# Design review of a minibinder against an XRE family antidote protein

The starting design is an 85-residue minibinder that lays two helices against its target, a bacterial plasmid maintenance system antidote protein of the XRE family. All structures and outcomes here are computational, so each verdict comes from a prediction and not an assay.

Target sequence: MNKREIPLIHPGEILLEDWLLPLGISQYALAKAIGVPPRRINEIVKGKRAITPDTALRLAAYFNTDAQSWLNLQSHYDAEQTRAEIADELAGIHAFA

Starting design: SREEEIREKVEKRKRMVRRWRFNLDIAGGEVYKILIERLVGYLEGEDEEYVRQVKGAYEKLKKAKNDEEIKEVLREFFEEVLSSQ

On the binder's first helix, Arg19 forms a salt bridge with target Asp18, Trp20 rests against that same aspartate, and Phe22 meets target Ile6. Binder Asn23, Ile26 and Ala27 gather around target Leu73, and the last two make backbone hydrogen bonds to target Asn72 and Ser69, respectively. Binder Val31, Ile34, Leu35, Arg38 and Leu39 on the second helix, with Tyr42 in the following loop, cover a largely nonpolar stretch that includes target Trp19, Pro22, Leu23, Phe63 and Thr65.

1. Once I34P is in the sequence, predicted affinity is far lower. Binder Ile34 lies against target Thr65, and with proline in its place the binder cannot be positioned on the target with any confidence. Proline lacks the backbone amide hydrogen that a helix relies on, so it probably distorts the second helix. The starting design remains the running best.

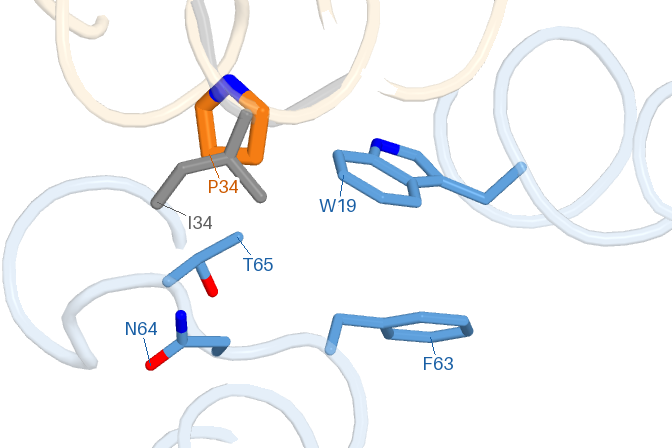
I34P is shown with the old side chain in gray, the new one in orange, and target Trp19, Phe63, Asn64 and Thr65 in blue. Each close-up shows one of several predicted models, with close polar atoms joined by dashes; only those that persist from model to model count as bonds in the text.

2. In this binder, M16E with L35I sharply reduces predicted binding. Binder Met16, on the first helix, only grazes target Glu17, Asp18 and Pro22, while Leu35 sits against target Asp18 and Trp19. The candidate yields no reliable placement from which to read new contacts. Glutamate may be repelled by the two target acids, and beta-branched isoleucine may fit poorly, but the effects cannot be separated. Neither mutation is kept.

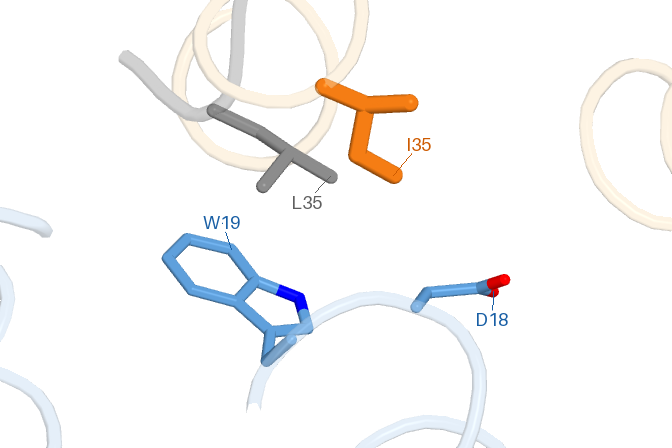
L35I is shown beside target Asp18 and Trp19.

3. The prediction for F22E with I34T is an improvement. Binder residue 22 still lies against target Ile6, and residue 34 against target Thr65, so the contacts do not explain the gain. Both mutations replace a hydrophobic side chain with a more polar one, which might suit partly exposed sites, though neither can be credited alone. This candidate becomes the running best.

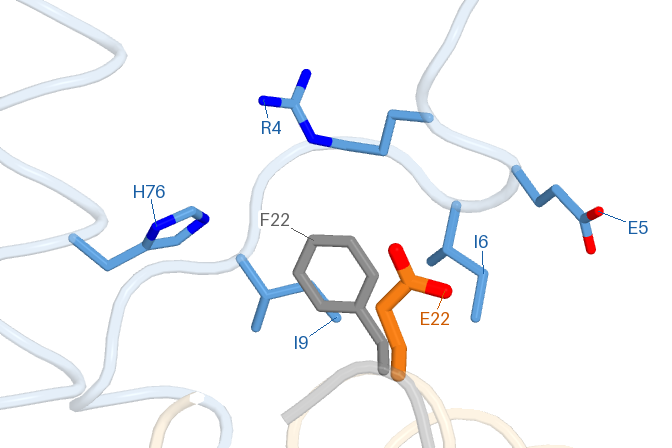
F22E is shown with target Arg4, Glu5, Ile6, Ile9 and His76.

4. Consider R18K, which leaves modelled binding about the same. On the binder's first helix, Arg18 leans on target Ile6, whereas the shorter lysine finds no lasting partner. Elsewhere, binder Leu35 picks up contact with target Asp18. The arginine's contact appears to be dispensable, and the mutation is not carried forward.

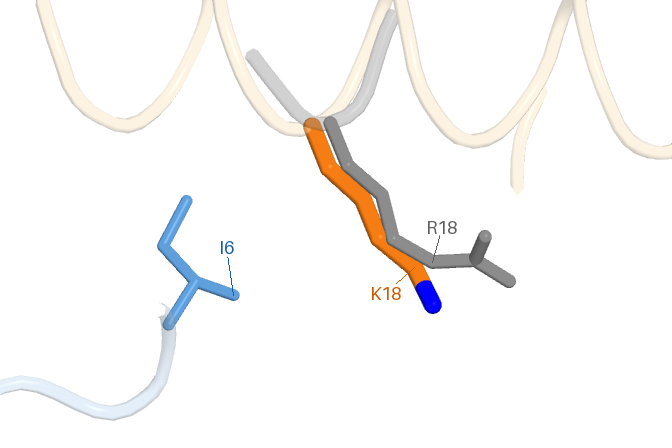
R18K is shown near target Ile6.

5. Between the running best and the L35M candidate, the running best is predicted to bind far better. Methionine reaches target Trp19 as leucine does, and binder Thr34 now touches that ring too. However, binder Val31 loses target Thr65, and binder Leu39 loses target Pro22 and Leu23. The longer side chain may shift how the second helix sits, even though it is also hydrophobic. Leu35 stays.

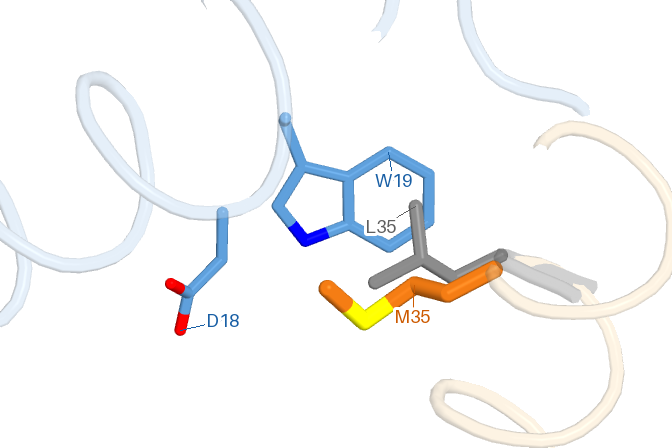
L35M is shown with target Asp18 and Trp19.

6. With R38Y in place, affinity is expected to be higher. Binder Arg38 lies against target Leu23 and Phe63 and hydrogen-bonds to the Phe63 backbone. Tyrosine preserves all of this and also reaches target Trp19. A plausible reading is that this nonpolar patch prefers an aromatic ring that can donate a hydrogen bond to a flexible, charged chain. R38Y joins the running best.

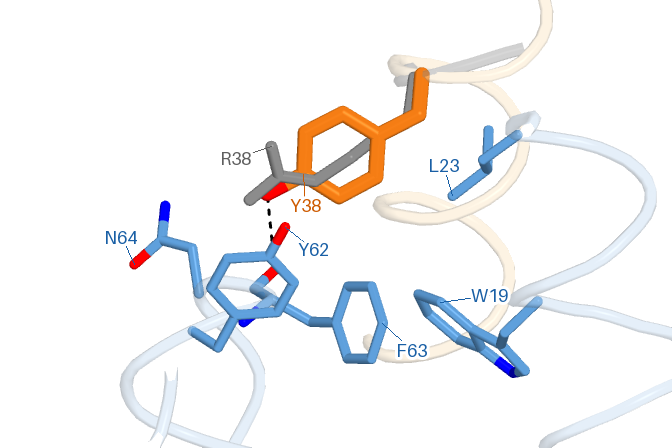
R38Y is shown among target Trp19, Leu23, Tyr62, Phe63 and Asn64.

7. In this binder, Y38H does not appreciably alter predicted binding. Histidine gives up tyrosine's packing against target Trp19 and Phe63, but retains target Leu23 and the hydrogen bond to the Phe63 backbone. This suggests that the Trp19 contact is not the main source of tyrosine's advantage, and that a smaller ring with a donor is enough. Tyr38 is retained.

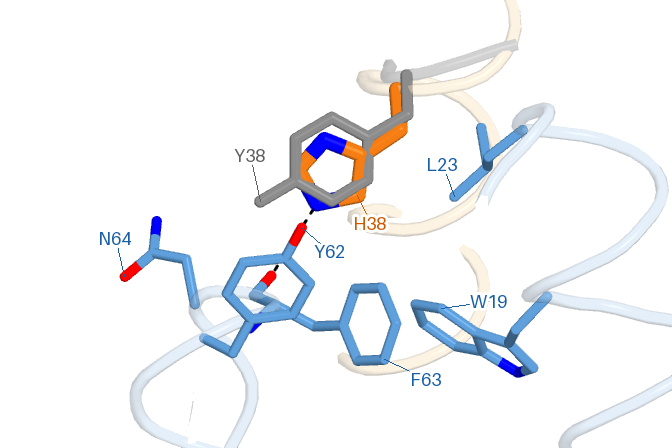
Y38H is shown with target Trp19, Leu23, Tyr62, Phe63 and Asn64.

8. The computed verdict on L35F with Y42A is a large setback. Where binder Leu35 meets only target Trp19, phenylalanine also touches Asp18, Pro22 and Leu23, and binder Met16 gains contact with target Pro22. Meanwhile, trimming binder Tyr42 to alanine leaves only a glancing contact with target Leu23 and Pro22. Crowding at position 35, lost cover at position 42, or both could be responsible. Both mutations are dropped.

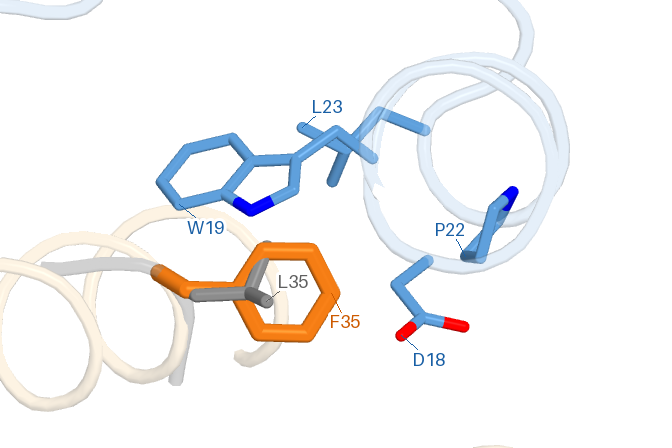
L35F is shown beside target Asp18, Trp19, Pro22 and Leu23.

9. Take K12A, which makes no real difference to predicted binding. Binder Lys12, on the first helix, merely brushes target Glu17 and Leu21, and alanine has no persistent contact. The lysine seems too peripheral for its charge to gain much from the nearby acid. The running best is unchanged.

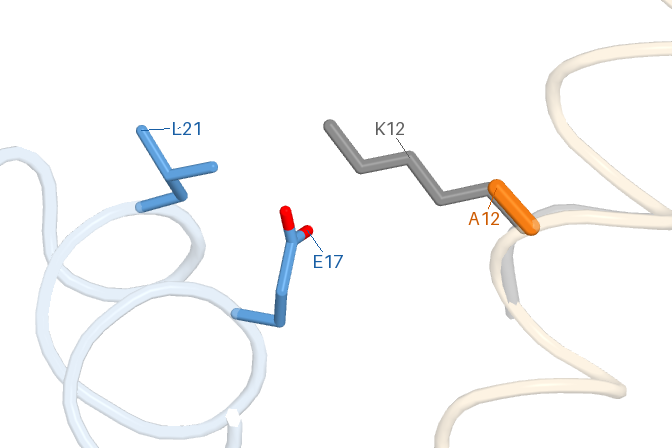
K12A is shown with target Glu17 and Leu21.

10. Of the running best and the candidate carrying E22D and L35V, the better predicted binder is the running best, by a wide margin. As now modelled, binder Glu22 lies against target Arg4 and Ile6 and hydrogen-bonds to the backbone of target Glu5, despite their like charges. The shorter aspartate keeps only Ile6. Binder Val35 still meets target Trp19, but valine is smaller than leucine and less favorable in a helix. Either mutation could account for the loss, and neither is kept.

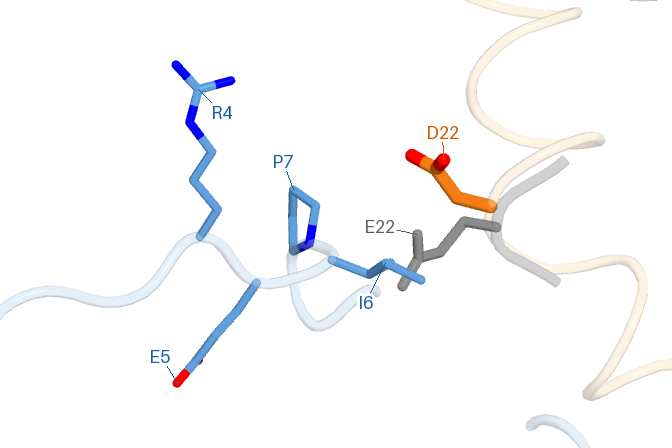
E22D is shown with target Arg4, Glu5, Ile6 and Pro7.

11. Once V31F is in the sequence, computed affinity is higher. Binder Val31 touches target Trp19, Thr65 and Ser69. Phenylalanine holds those contacts and extends to target Ile14, Trp70 and Leu73. The ring appears to fill a hydrophobic, partly aromatic pocket that valine is too short to occupy fully. This candidate becomes the running best.

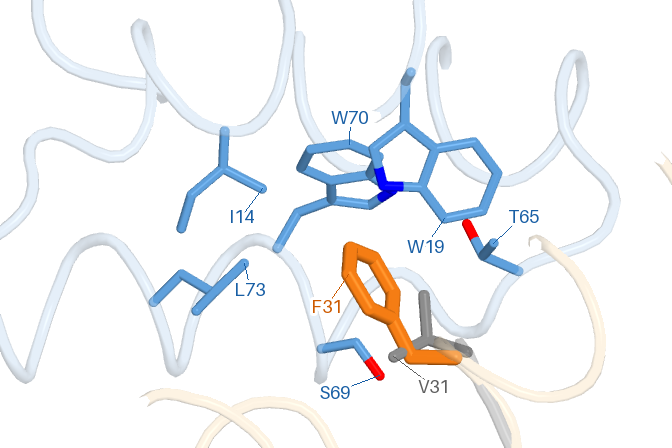
V31F is shown among target Ile14, Trp19, Thr65, Ser69, Trp70 and Leu73.

12. In this binder, R18F leaves expected binding essentially as it is. Binder Arg18 now only skims target Ile6, while phenylalanine settles against it, and binder Leu35 gains target Asp18. Since neither lysine nor phenylalanine moves the outcome, position 18 probably contributes little to the interface. Arg18 stays.

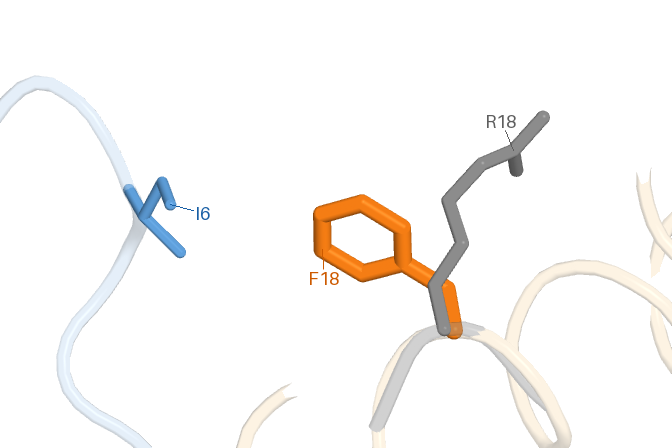
R18F is shown next to target Ile6.

13. The prediction for Y38W is a neutral change. Like binder Tyr38, tryptophan rests on target Leu23 and Phe63 and hydrogen-bonds to the Phe63 backbone, although it loses target Trp19. Tyrosine, histidine and tryptophan all pair a ring with a donor, and that combination seems to matter more than ring size. The running best keeps tyrosine.

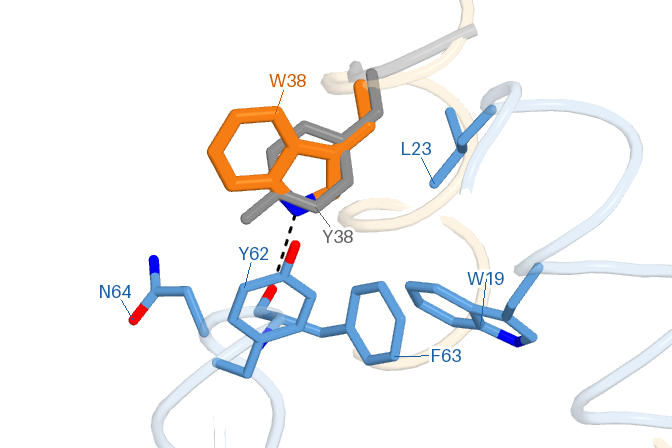
Y38W is shown beside target Trp19, Leu23, Tyr62, Phe63 and Asn64.

14. Consider R19M with A27E, a pair that badly hurts predicted binding. In the running best, binder Arg19 forms salt bridges with target Glu13 and Asp18. Methionine forfeits both and lies against target Ile6, Ile9 and Ile14. Binder Glu27 touches target Ser69 and Leu73 but lacks alanine's backbone hydrogen bond to Ser69. A new salt bridge from binder Arg15 to target Glu13 and a hydrogen bond from binder Trp20 to target Asp18 do not make up the difference. Lost charge pairing and an acid forced into a snug site are both plausible causes. Neither mutation is carried forward.

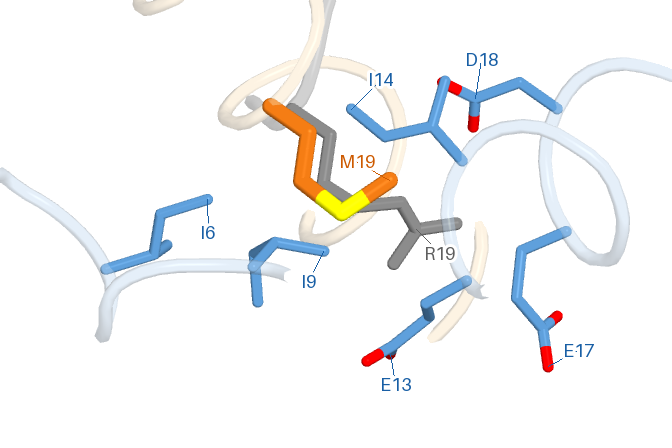
R19M is shown with target Ile6, Ile9, Glu13, Ile14, Glu17 and Asp18.

15. Between the running best and the L39V candidate, neither is clearly predicted to bind better. Binder Leu39 covers target Pro22 and Leu23, whereas valine hardly reaches Leu23. These contacts therefore seem modest in value, and their loss alone is unlikely to explain the L35M result. Leu39 is retained.

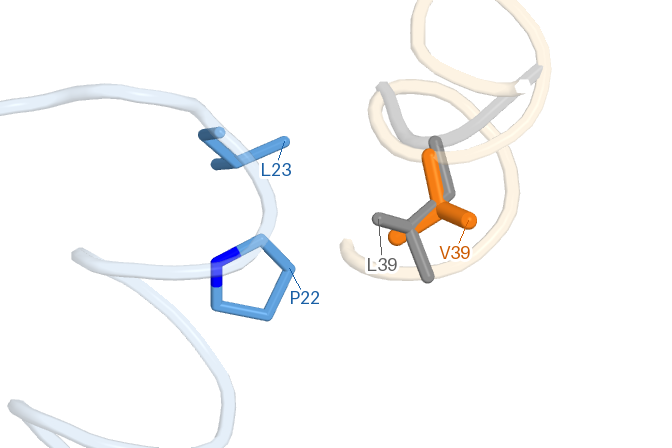
L39V is shown near target Pro22 and Leu23.

16. With L35Y in place, predicted affinity is lower. Tyrosine keeps leucine's contact with target Trp19, adds target Asp18 and Leu23, and hydrogen-bonds to the Asp18 backbone. Binder Trp20 also gains a hydrogen bond to that aspartate, but binder Leu39 comes away from target Pro22 and Leu23. The larger side chain may win local contacts at the expense of the helix's overall fit. Leu35 stays.

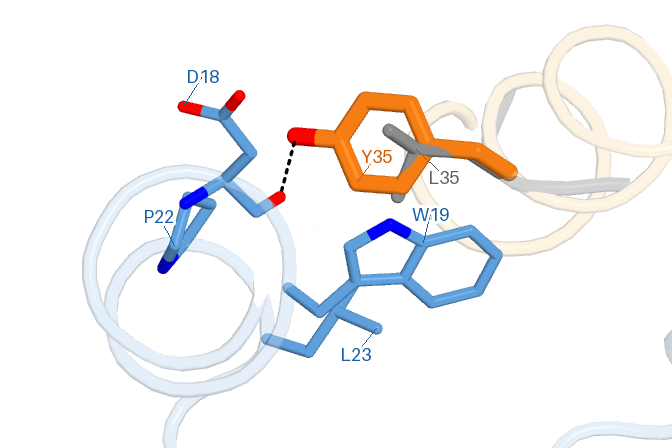
L35Y is shown with target Asp18, Trp19, Pro22 and Leu23.

The best design overall is candidate 11, which carries F22E, V31F, I34T and R38Y. It is predicted to bind far better than the starting design, and its interface is modelled with confidence.

Final design: SREEEIREKVEKRKRMVRRWRENLDIAGGEFYKTLIEYLVGYLEGEDEEYVRQVKGAYEKLKKAKNDEEIKEVLREFFEEVLSSQ

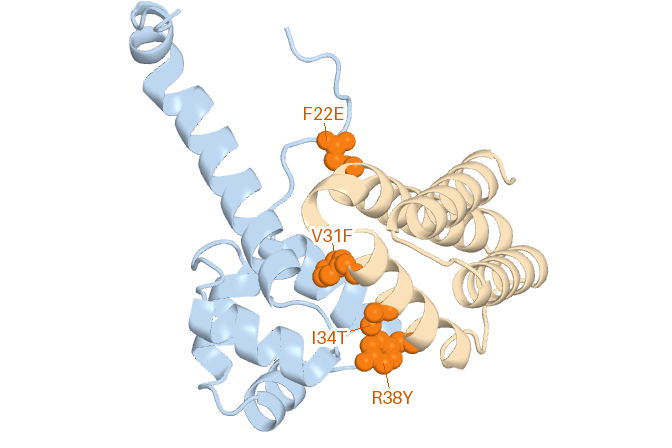
The whole final complex is shown with the target in pale blue, the binder in pale orange, and the side chains changed by F22E, V31F, I34T and R38Y as orange spheres.

The predictions favor a binder whose second helix fits closely over the nonpolar surface around target Trp19. At binder position 31 they prefer phenylalanine to valine, with the ring reaching target Ile14, Trp70 and Leu73. At position 38 they favor a ring that lies on target Leu23 and hydrogen-bonds to the Phe63 backbone, whether tyrosine, histidine or tryptophan. Position 35 is best left as leucine. Every candidate that replaces it fares worse, although only methionine and tyrosine are tested alone.

On the first helix, the predictions support keeping Arg19 paired with target Glu13 and Asp18, together with a small Ala27 beside target Ser69. They also favor binder Glu22 with Thr34, though in both cases the evidence comes from paired mutations. Binder positions 12, 18 and 39 tolerate the substitutions tried. The changes to avoid are proline within the second helix, longer or bulkier side chains at position 35 and, less certainly, acids at positions 16 and 27 or the loss of binder Tyr42.